The target was UPF0346 protein A9C19_08110, from Bacilli: MKSFYHFLMKFRHPKPKDEISRFANEAYLDHSFPKNTDDYNELSSYLEMNGQYLKSMSIFDEAWELYNIEIVKGL

The starting binder was an antibody Fv, with residues numbered sequentially along each chain: VH: QVQLQQSGPGLVKPSQTLSLTCTVAGGSVSGIYIRLSWIRQPAGKGLEWIGRIYHRGRTYYNPSLKSRVTISVDTSKNQFSLRLSSVTAEDTAVYYCARVVLATSPTSKGSPVWGKGTTVTVSS VL: AIRMTQSPSSLSASVGDRVTITCQASQDIYLFLNWYQQKPGKAPKLLIYVASLLQTGVPSRFSGSGFGTDFTFTISSLQPEDIATYYCQQDSPSSSTFGQGTKLEIK

The two are predicted to dock like this:
Amino acid sequence: MKSFYHFLMKFRHPKPKDEISRFANEAYLDHSFPKNTDDYNELSSYLEMNGQYLKSMSIFDEAWELYNIEIVKGL
Amino acid sequence: QVQLQQSGPGLVKPSQTLSLTCTVAGGSVSGIYIRLSWIRQPAGKGLEWIGRIYHRGRTYYNPSLKSRVTISVDTSKNQFSLRLSSVTAEDTAVYYCARVVLATSPTSKGSPVWGKGTTVTVSS
Amino acid sequence: AIRMTQSPSSLSASVGDRVTITCQASQDIYLFLNWYQQKPGKAPKLLIYVASLLQTGVPSRFSGSGFGTDFTFTISSLQPEDIATYYCQQDSPSSSTFGQGTKLEIK
């Protein structure tokens, strides 16, 4: 089972065209990002305190739901 | 089995605030995979999403209604509520509450549960 | 705001026919797409979620497919009890939009 960080890194792109790709690029540069967790509360709390690079927490909520769908579908 | 019981007035005067409550039986209003939503449907017309409370209390609203809507939760009563201010005849509709528990594994399936609906008429 | 364009608006078909309804999103919605059935006087009933997964208790003649902007709902062999209005729904954490619906009638 991959962590949320590992899942998010799939969206990194040198020329990001959507908010999830921009989030992935910023999270990669964020050396304090929790890399070994799938806990929504831990990730949400971290980003509320340290995720100033996000325009809105809605970006995290949408990325996390894509992660949850991958788990549900067994992908 | 989870059931949703809707309550609130069926008739509201223009410019007043519409308040509806949804009580959850057999389940919780709180939890990291629970979403609580309001949807409405004018007679003979399609469905319109009003908004939801997401985990950790974040609220998301339909932009067309955002300035007039508040959705809240009362965990002590196991209820969530809709408040829609400054109503007009265009707000006449059947109002539904819904609770979704997200699936968390390939063998676990989330299922939405809908209330039966409350017919609300806005009339002088 | 995301727009969901559902086609056709109404449809008349015979028992046993294959029925197809489509839904197009104004922007990429990944797999954030559900299909609902609604009969008069009743709350909508979820048939398909995450574009293609069949909800528990839903007959296998119902199916869905698609990703991104173009989605398809199919009834492989129409039954008399399938008379209803069908809705697609874009449904992500931060927003949701229903299509305008497709009224399905039996000839």
């Amino acid at each position: 089972m991959k962590s949320f960080y590992h899942f998010l890194m799939k969206f990194r792109h040198p020329k990001p065209k959507d908010e999830i790709s921009r989030f992935a690029n910023e999270a990669y540069l964020d050396h304090s990002f929790p890399k070994n967790t799938d806990d929504y509360n831990e990730l949400s709390s971290y980003l509320e305190m340290n995720g100033q690079y996000l325009k809105s927490m809605s970006i995290f909520d949408e990325a996390w739901e894509l992660y949850n769908i991958e788990i549900v579908k067994g992908l | 089995q989870v059931q949703l019981q809707q309550s609130g007035p069926g008739l509201v005067k223009p410019s007043q605030t519409l308040s509806l409550t949804c009580t959850v039986a057999g389940g919780s209003v709180s939890g990291i995979y629970i979403r609580l939503s309001w949807i409405r449907q004018p007679a003979g017309k399609g469905l319109e999403w009003i908004g939801r409370i997401y985990h950790r209390g974040r609220t998301y609203y339909n932009p067309s209604l955002k300035s007039r809507v508040t959705i809240s939760v009362d965990t002590s009563k196991n209820q969530f509520s809709l408040r829609l201010s400054s109503v007009t005849a265009e707000d006449t509709a059947v109002y539904y509450c819904a609770r979704v528990v997200l699936a968390t594994s390939p063998t676990s399936k989330g299922s939405p549960v809908w209330g039966k609906g409350t017919t609300v008429t806005v009339s002088s | 705001a995301i727009r969901m364009t559902q086609s056709p608006s109404s449809l008349s078909a015979s028992v046993g026919d294959r029925v197809t309804i489509t839904c197009q999103a104004s922007q990429d919605i990944y797999l954030f797409l559900n299909w609902y059935q609604q009969k008069p006087g009743k709350a909508p009933k979820l048939l398909i979620y995450v574009a293609s997964l069949l909800q528990t208790g839903v007959p296998s003649r119902f199916s869905g497919s698609g990703f991104g902007t173009d989605f398809t709902f199919t009834i492989s062999s129409l039954q008399p009890e399938d008379i209803a209005t069908y809705y697609c729904q874009q449904d992500s954490p931060s927003s949701s939009t229903f299509g305008q619906g497709t009224k399905l009638e039996i000839k």

The site was mostly helical and rich in acidic residues. On one side, heavy CDR-H2 faced target Tyr40, Ser44, Glu48 and Asp61. In the middle, light CDR-L3 met target Glu62, and heavy Arg35 paired with target Glu65. Farther along, heavy CDR-H3 and light CDR-L2 reached target Asn68, Ile69, Val72 and Lys73.

All structures and binding effects here were computed from models of the interface, and none was measured. Each round was compared with the template, the best design up to that point.

## Round 1: heavy 103

Heavy Ala103→Trp was predicted to weaken binding greatly. This CDR-H3 alanine had rested against target Val72, with its backbone hydrogen-bonded to target Asn68. Tryptophan spread across target Glu65, Asn68, Ile69 and Val72, but the backbone bond disappeared, as did the contacts of heavy Tyr54 with Glu65. The large ring probably displaced better interactions than it supplied.

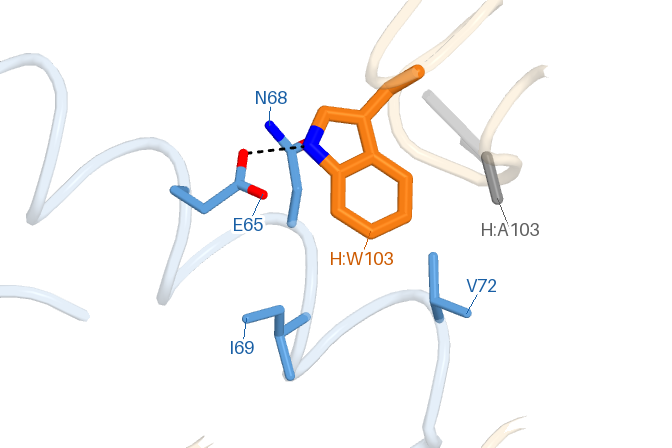
Heavy Ala103→Trp beside target Glu65, Asn68, Ile69 and Val72, with the old side chain gray, the new one orange and target residues blue. Each close-up shows one of several predicted models, with close polar atoms joined by dashes; the text follows the consensus of the predictions, so the two can differ.

## Round 2: heavy 55

Heavy His55→Ser ranked higher and became the template. Both residues lay against target Tyr40 from CDR-H2, so the contacts did not explain the gain. A small polar side chain may simply have fitted more easily beside that ring.

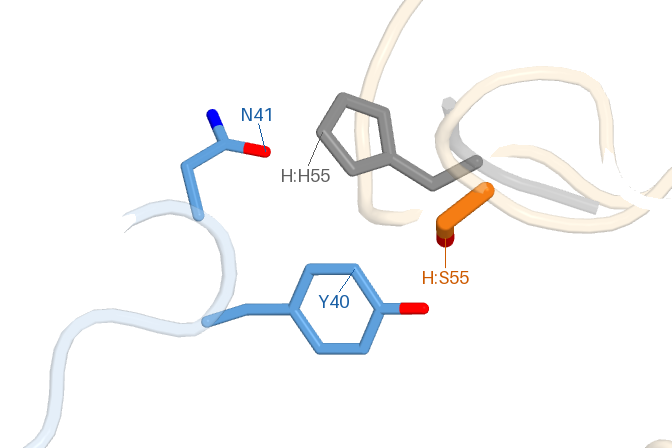
Heavy His55→Ser near target Tyr40 and Asn41.

## Round 3: heavy 32 and light 93

Heavy Ile32→Tyr + light Pro93→His ranked far lower. In CDR-H1, the isoleucine had touched target Tyr40, whereas tyrosine met target Asn41. In CDR-L3, histidine kept proline's contacts with target Asp61, Glu62 and Glu65 and added a hydrogen bond to Glu65.

However, the binder shifted on the target. Heavy Tyr33 moved onto target Tyr40, Asp61 and Glu65, while heavy Tyr54 and Ser55 left Tyr40. Either larger side chain could have forced that rearrangement.

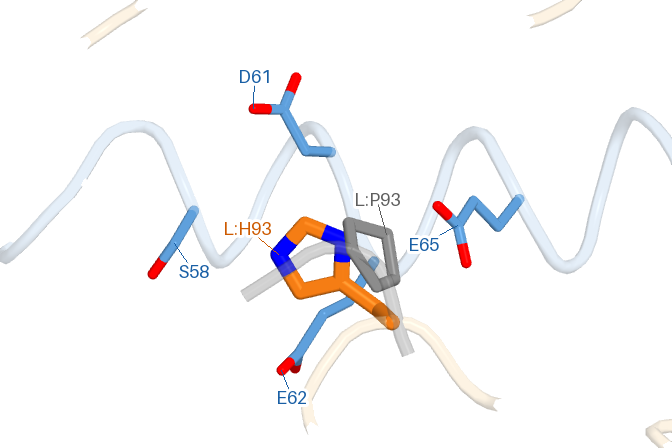
Light Pro93→His with target Ser58, Asp61, Glu62 and Glu65.

## Round 4: heavy 103

Heavy Ala103→Pro left the ranking essentially unchanged and was not kept. Proline preserved both the backbone bond to target Asn68 and the contact with target Val72. Set beside the tryptophan result, this suggested that the position suited a compact residue that let the backbone reach Asn68.

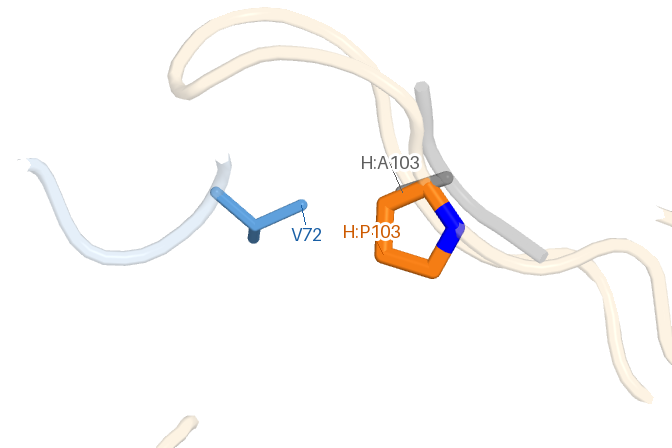
Heavy Ala103→Pro next to target Val72.

## Round 5: heavy 33 and 104

With heavy Tyr33→Gly + heavy Thr104→Pro, predicted binding weakened sharply. The tyrosine had leaned on target Trp64, and the threonine had only grazed target Asn68, Ile71 and Val72. The mutant could not be placed reliably on the target, so its contacts were unknown. Losing the aromatic contact or constraining CDR-H3 could each have contributed.

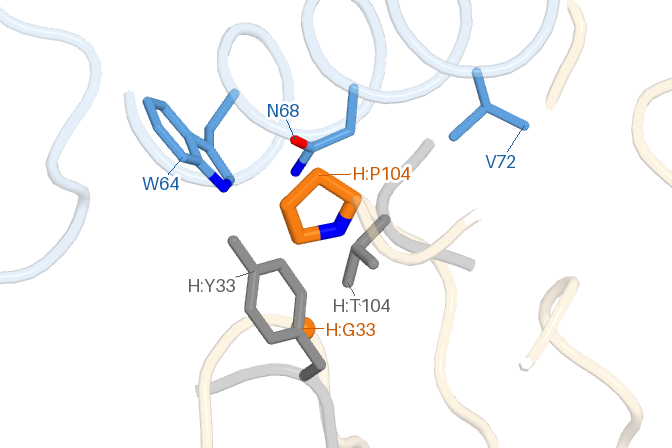
Heavy Tyr33→Gly + heavy Thr104→Pro with target Trp64, Asn68 and Val72.

## Round 6: light 94

Light Ser94→Glu ranked far below the template. In that template, the CDR-L3 serine just brushed target Ser58 and Glu62; with glutamate, the model found no dependable binding arrangement. A longer, negative side chain so near Glu62 would plausibly have been repelled.

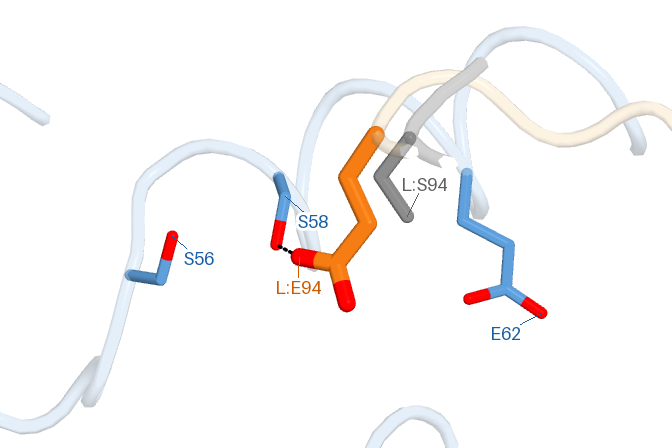
Light Ser94→Glu near target Ser56, Ser58 and Glu62.

## Round 7: heavy 58

Heavy Arg58→Met was predicted to weaken binding severely. From CDR-H2, arginine had formed salt bridges with target Glu48 and Asp61, hydrogen-bonded to target Tyr40 and Ser44, and lain against target Met57. The mutant's placement was uncertain. Methionine is long and flexible too, so the missing charge and hydrogen-bond donors were the likely cause.

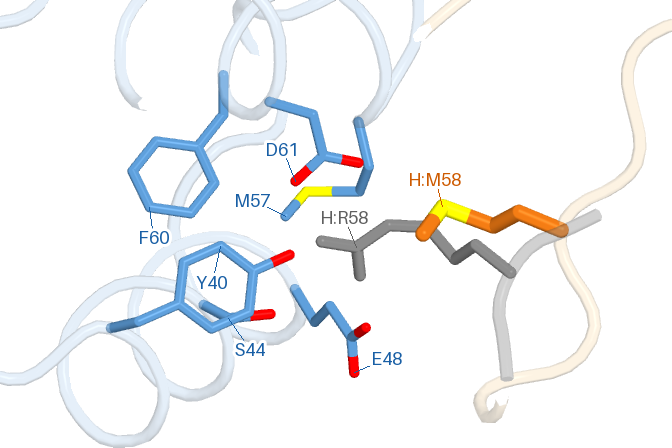
Heavy Arg58→Met among target Tyr40, Ser44, Glu48, Met57, Phe60 and Asp61.

## Round 8: light 94

Light Ser94→Gly ranked lower. Glycine still skimmed target Ser58 but no longer reached Glu62, and heavy Tyr54 lost its contact with target Tyr40. Since glutamate had also fared poorly, this spot seemed to prefer a small, neutral, polar side chain. Glycine may also have loosened the loop.

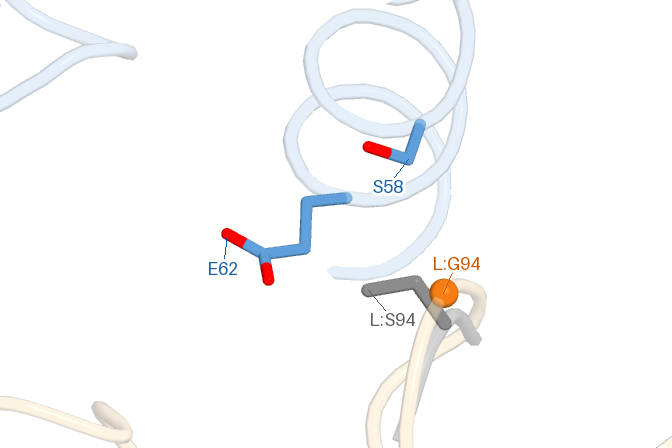
Light Ser94→Gly beside target Ser58 and Glu62.

## Round 9: heavy 56

A large drop in predicted binding followed heavy Arg56→His. This CDR-H2 arginine had hydrogen-bonded to target Asn41, Ser44 and Ser45, paired with target Glu48 and rested on target Tyr40. Histidine engaged only Tyr40, by packing and a hydrogen bond, and heavy Ser55 lost touch with that ring. Shorter and usually neutral, histidine apparently could not span the polar patch.

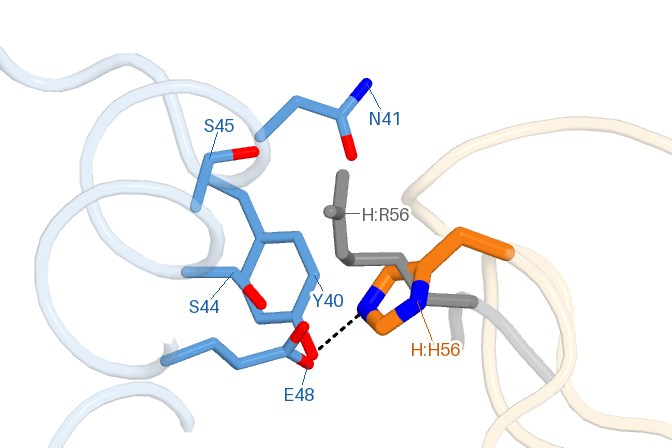
Heavy Arg56→His with target Tyr40, Asn41, Ser44, Ser45 and Glu48.

## Round 10: heavy 58 and 106

Heavy Arg58→Gly + heavy Pro106→Gly ranked much lower. These mutations removed the side chain bridging target Glu48 and Asp61, along with a CDR-H3 ring resting on target Val72. No trustworthy model of the complex emerged. Given round 7, losing the arginine may have been enough, and the proline's share remained unknown.

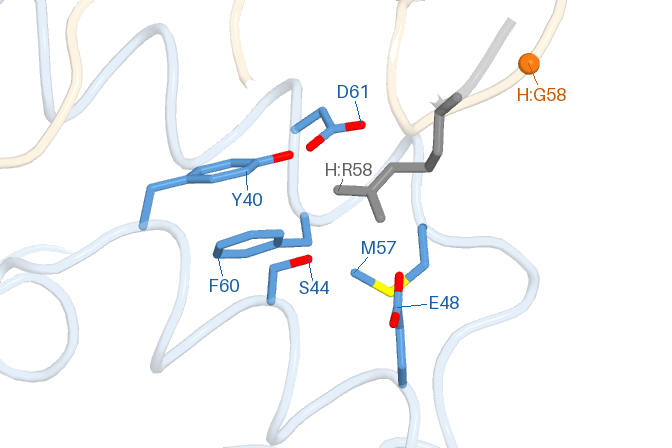
Heavy Arg58→Gly amid target Tyr40, Ser44, Glu48, Met57, Phe60 and Asp61.

## Round 11: light 31

Light Leu31→Val made no appreciable difference to predicted binding, and the template stayed. In CDR-L1, leucine had made only glancing contact with target Ile69 and Lys73. Valine settled against Ile69, and light Tyr30 picked up target Phe11. Either aliphatic residue appeared adequate here.

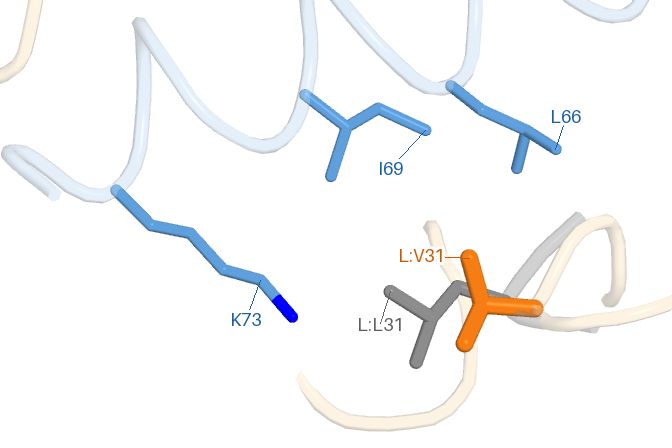
Light Leu31→Val near target Leu66, Ile69 and Lys73.

## Round 12: heavy 54 and light 52

Heavy Tyr54→Ile + light Ser52→Asp was predicted to strengthen binding, and both mutations joined heavy Ser55 in the template. In CDR-H2, tyrosine had covered target Tyr40, Asp61 and Glu65 and hydrogen-bonded to Glu65. Isoleucine touched only Asp61, and heavy Ser55 came away from Tyr40.

In CDR-L2, aspartate turned serine's faint contact with target Lys73 into a salt bridge. That charge pairing was an appealing explanation, but neither mutation was tested alone, so the credit belonged to the pair.

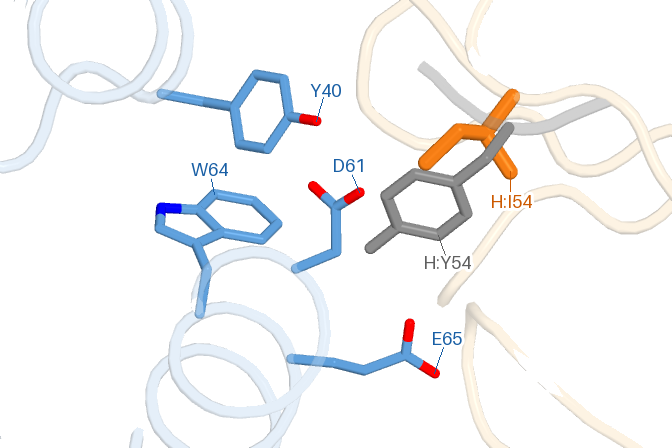
Heavy Tyr54→Ile with target Tyr40, Asp61, Trp64 and Glu65.

## Round 13: heavy 54 and 110

Heavy Ile54→Asp + heavy Gly110→Tyr fell far down the ranking. Aspartate put a negative charge close to target Asp61, where the neutral isoleucine had packed. Heavy position 110, in CDR-H3, had no consistent target contact before or after. Light Ser92 and Ser94 lost hydrogen bonds to target Glu62, and heavy Leu102 left target Glu65. Repulsion was the likely problem, though an indirect effect of the tyrosine could not be excluded.

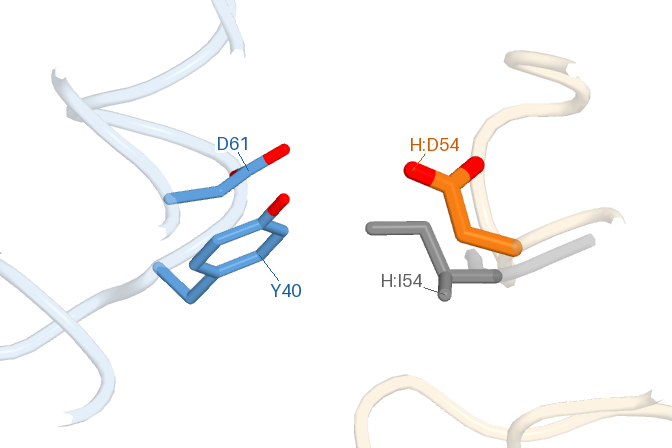
Heavy Ile54→Asp beside target Tyr40 and Asp61.

## Round 14: heavy 58 and light 95

Heavy Arg58→Ser + light Ser95→Thr was predicted to bind much more weakly. Neither new residue held a contact with the target. Light Ser95 had scarcely reached target Glu62, whereas the arginine had carried a whole polar network. Heavy Arg56 also lost its bonds to target Asn41 and Ser45, suggesting that Arg58 helped position its neighbor.

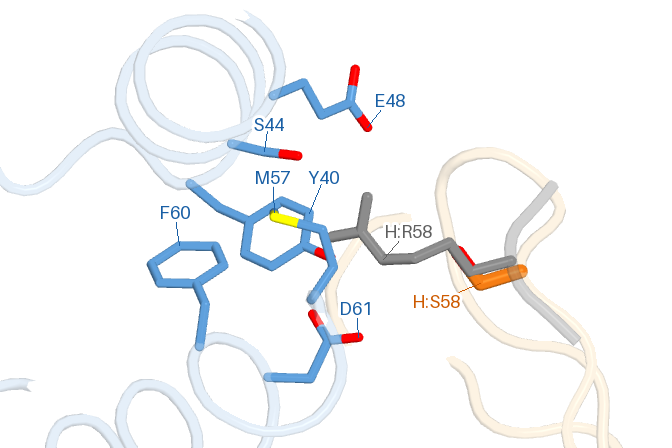
Heavy Arg58→Ser with target Tyr40, Ser44, Glu48, Met57, Phe60 and Asp61.

## Round 15: heavy 35 and light 52

Heavy Arg35→Thr + light Asp52→Tyr ranked below the template. Threonine gave up the CDR-H1 salt bridge to target Glu65, and tyrosine traded the bridge to target Lys73 for contact with target Leu75. Light Val50 also lost its hold on Lys73, and heavy Ala103 left target Val72. The new packing apparently did not repay these losses, whose separate costs were unresolved.

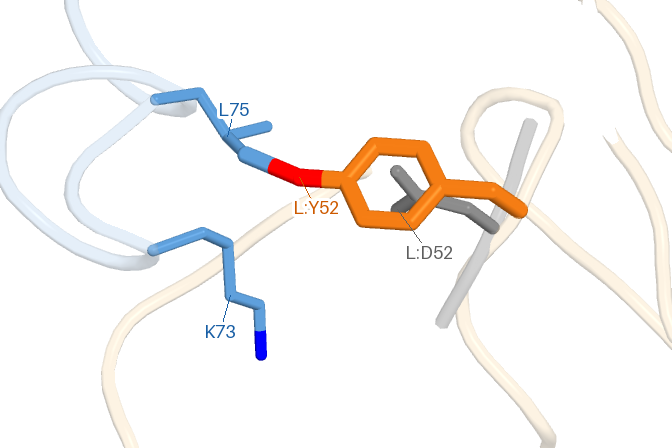
Light Asp52→Tyr near target Lys73 and Leu75.

## Round 16: light 30

Light Tyr30→Trp ranked about level with the template and was not adopted. This CDR-L1 tyrosine had hydrogen-bonded to target Asp18 and touched target Ile20 and Leu66. Tryptophan packed against those residues and target Phe11, but without the hydrogen bond. The broader surface may have roughly offset the lost polar contact.

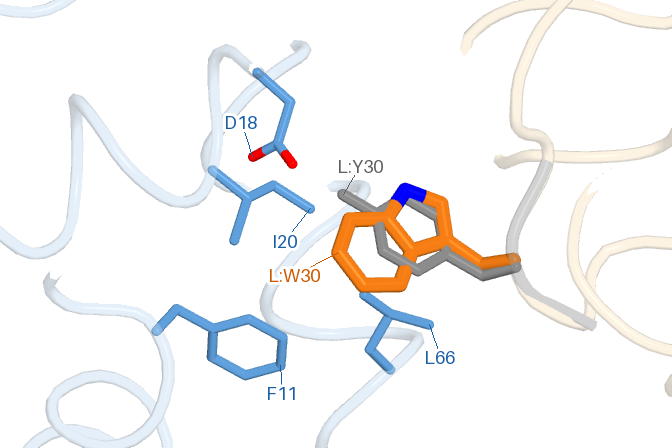
Light Tyr30→Trp among target Phe11, Asp18, Ile20 and Leu66.

## Round 17: heavy 56 and 58

Predicted binding weakened greatly with heavy Arg56→Thr + heavy Arg58→Asn. Threonine kept only the packing on target Tyr40, and asparagine hardly reached target Met57. The arginines' salt bridges to target Glu48 and Asp61 vanished, and heavy Ile54 and Tyr60 also lost Asp61. Polarity without length or positive charge seemed insufficient.

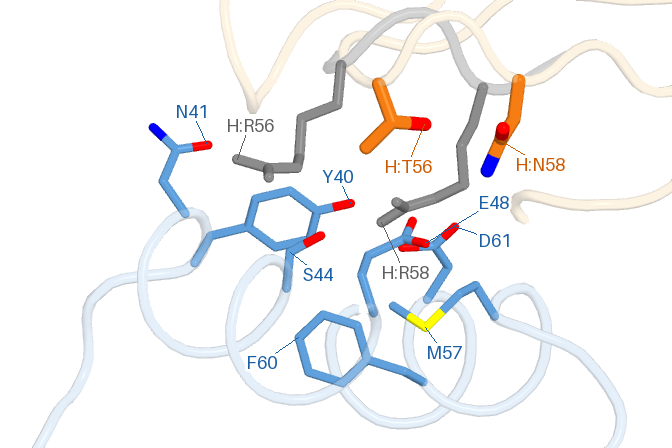
Heavy Arg56→Thr + heavy Arg58→Asn with target Tyr40, Asn41, Ser44, Glu48, Met57, Phe60 and Asp61.

## Round 18: heavy 33 and 58

Heavy Tyr33→Gly + heavy Arg58→Val ranked far lower. Glycine abandoned target Trp64, and valine replaced arginine's network with a marginal touch on target Glu48. Heavy Ile32 slid from target Tyr40 to Asn41, while heavy Ile54 lost target Asp61. The result fitted the other Arg58 replacements, leaving the cost of removing Tyr33 undetermined.

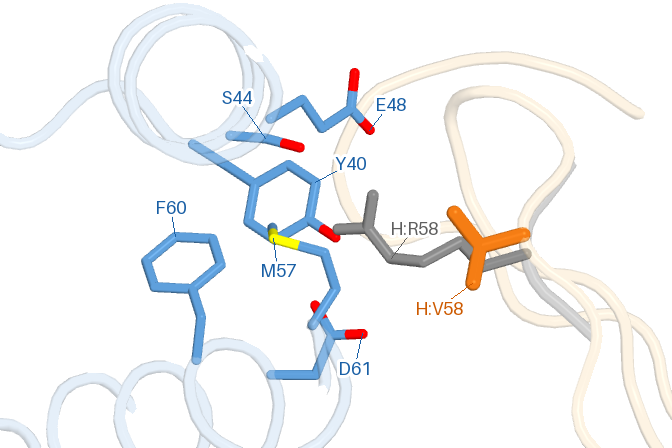
Heavy Arg58→Val beside target Tyr40, Ser44, Glu48, Met57, Phe60 and Asp61.

## The overall result

The best design came from round 12 and carried heavy Tyr54→Ile + heavy His55→Ser + light Ser52→Asp. It ranked far above the starting antibody, and its interface was modelled with confidence.

Its sequence was: VH: QVQLQQSGPGLVKPSQTLSLTCTVAGGSVSGIYIRLSWIRQPAGKGLEWIGRIISRGRTYYNPSLKSRVTISVDTSKNQFSLRLSSVTAEDTAVYYCARVVLATSPTSKGSPVWGKGTTVTVSS VL: AIRMTQSPSSLSASVGDRVTITCQASQDIYLFLNWYQQKPGKAPKLLIYVADLLQTGVPSRFSGSGFGTDFTFTISSLQPEDIATYYCQQDSPSSSTFGQGTKLEIK

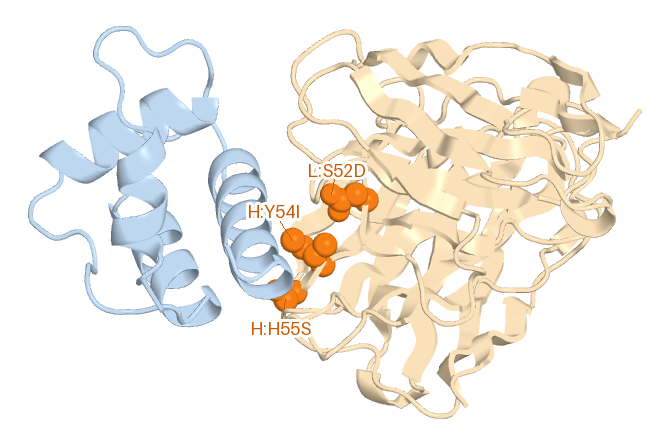
The whole final complex, with the target pale blue, the binder pale orange and side chains that differ from the start as orange spheres.

## What this target wanted

Above all, the predictions favored arginine at heavy 56 and 58, long and positive enough to engage target Glu48, Asp61 and the nearby polar residues. Every design replacing either ranked far lower. With evidence only from paired mutations, they also favored heavy Arg35 opposite target Glu65, light Asp52 opposite target Lys73, a neutral residue such as isoleucine at heavy 54, and heavy Tyr33 against target Trp64.

Around these, the models preferred serine at heavy 55 and light 94, and a compact alanine or proline at heavy 103, with its backbone bonded to target Asn68. The hydrophobic patch around target Ile20, Leu66 and Ile69 accepted tyrosine or tryptophan at light 30 and leucine or valine at light 31.

The predictions argued against acidic side chains near target Asp61 or Glu62, bulk at heavy 103, glycine at light 94, and added packing that came at the expense of the salt bridges.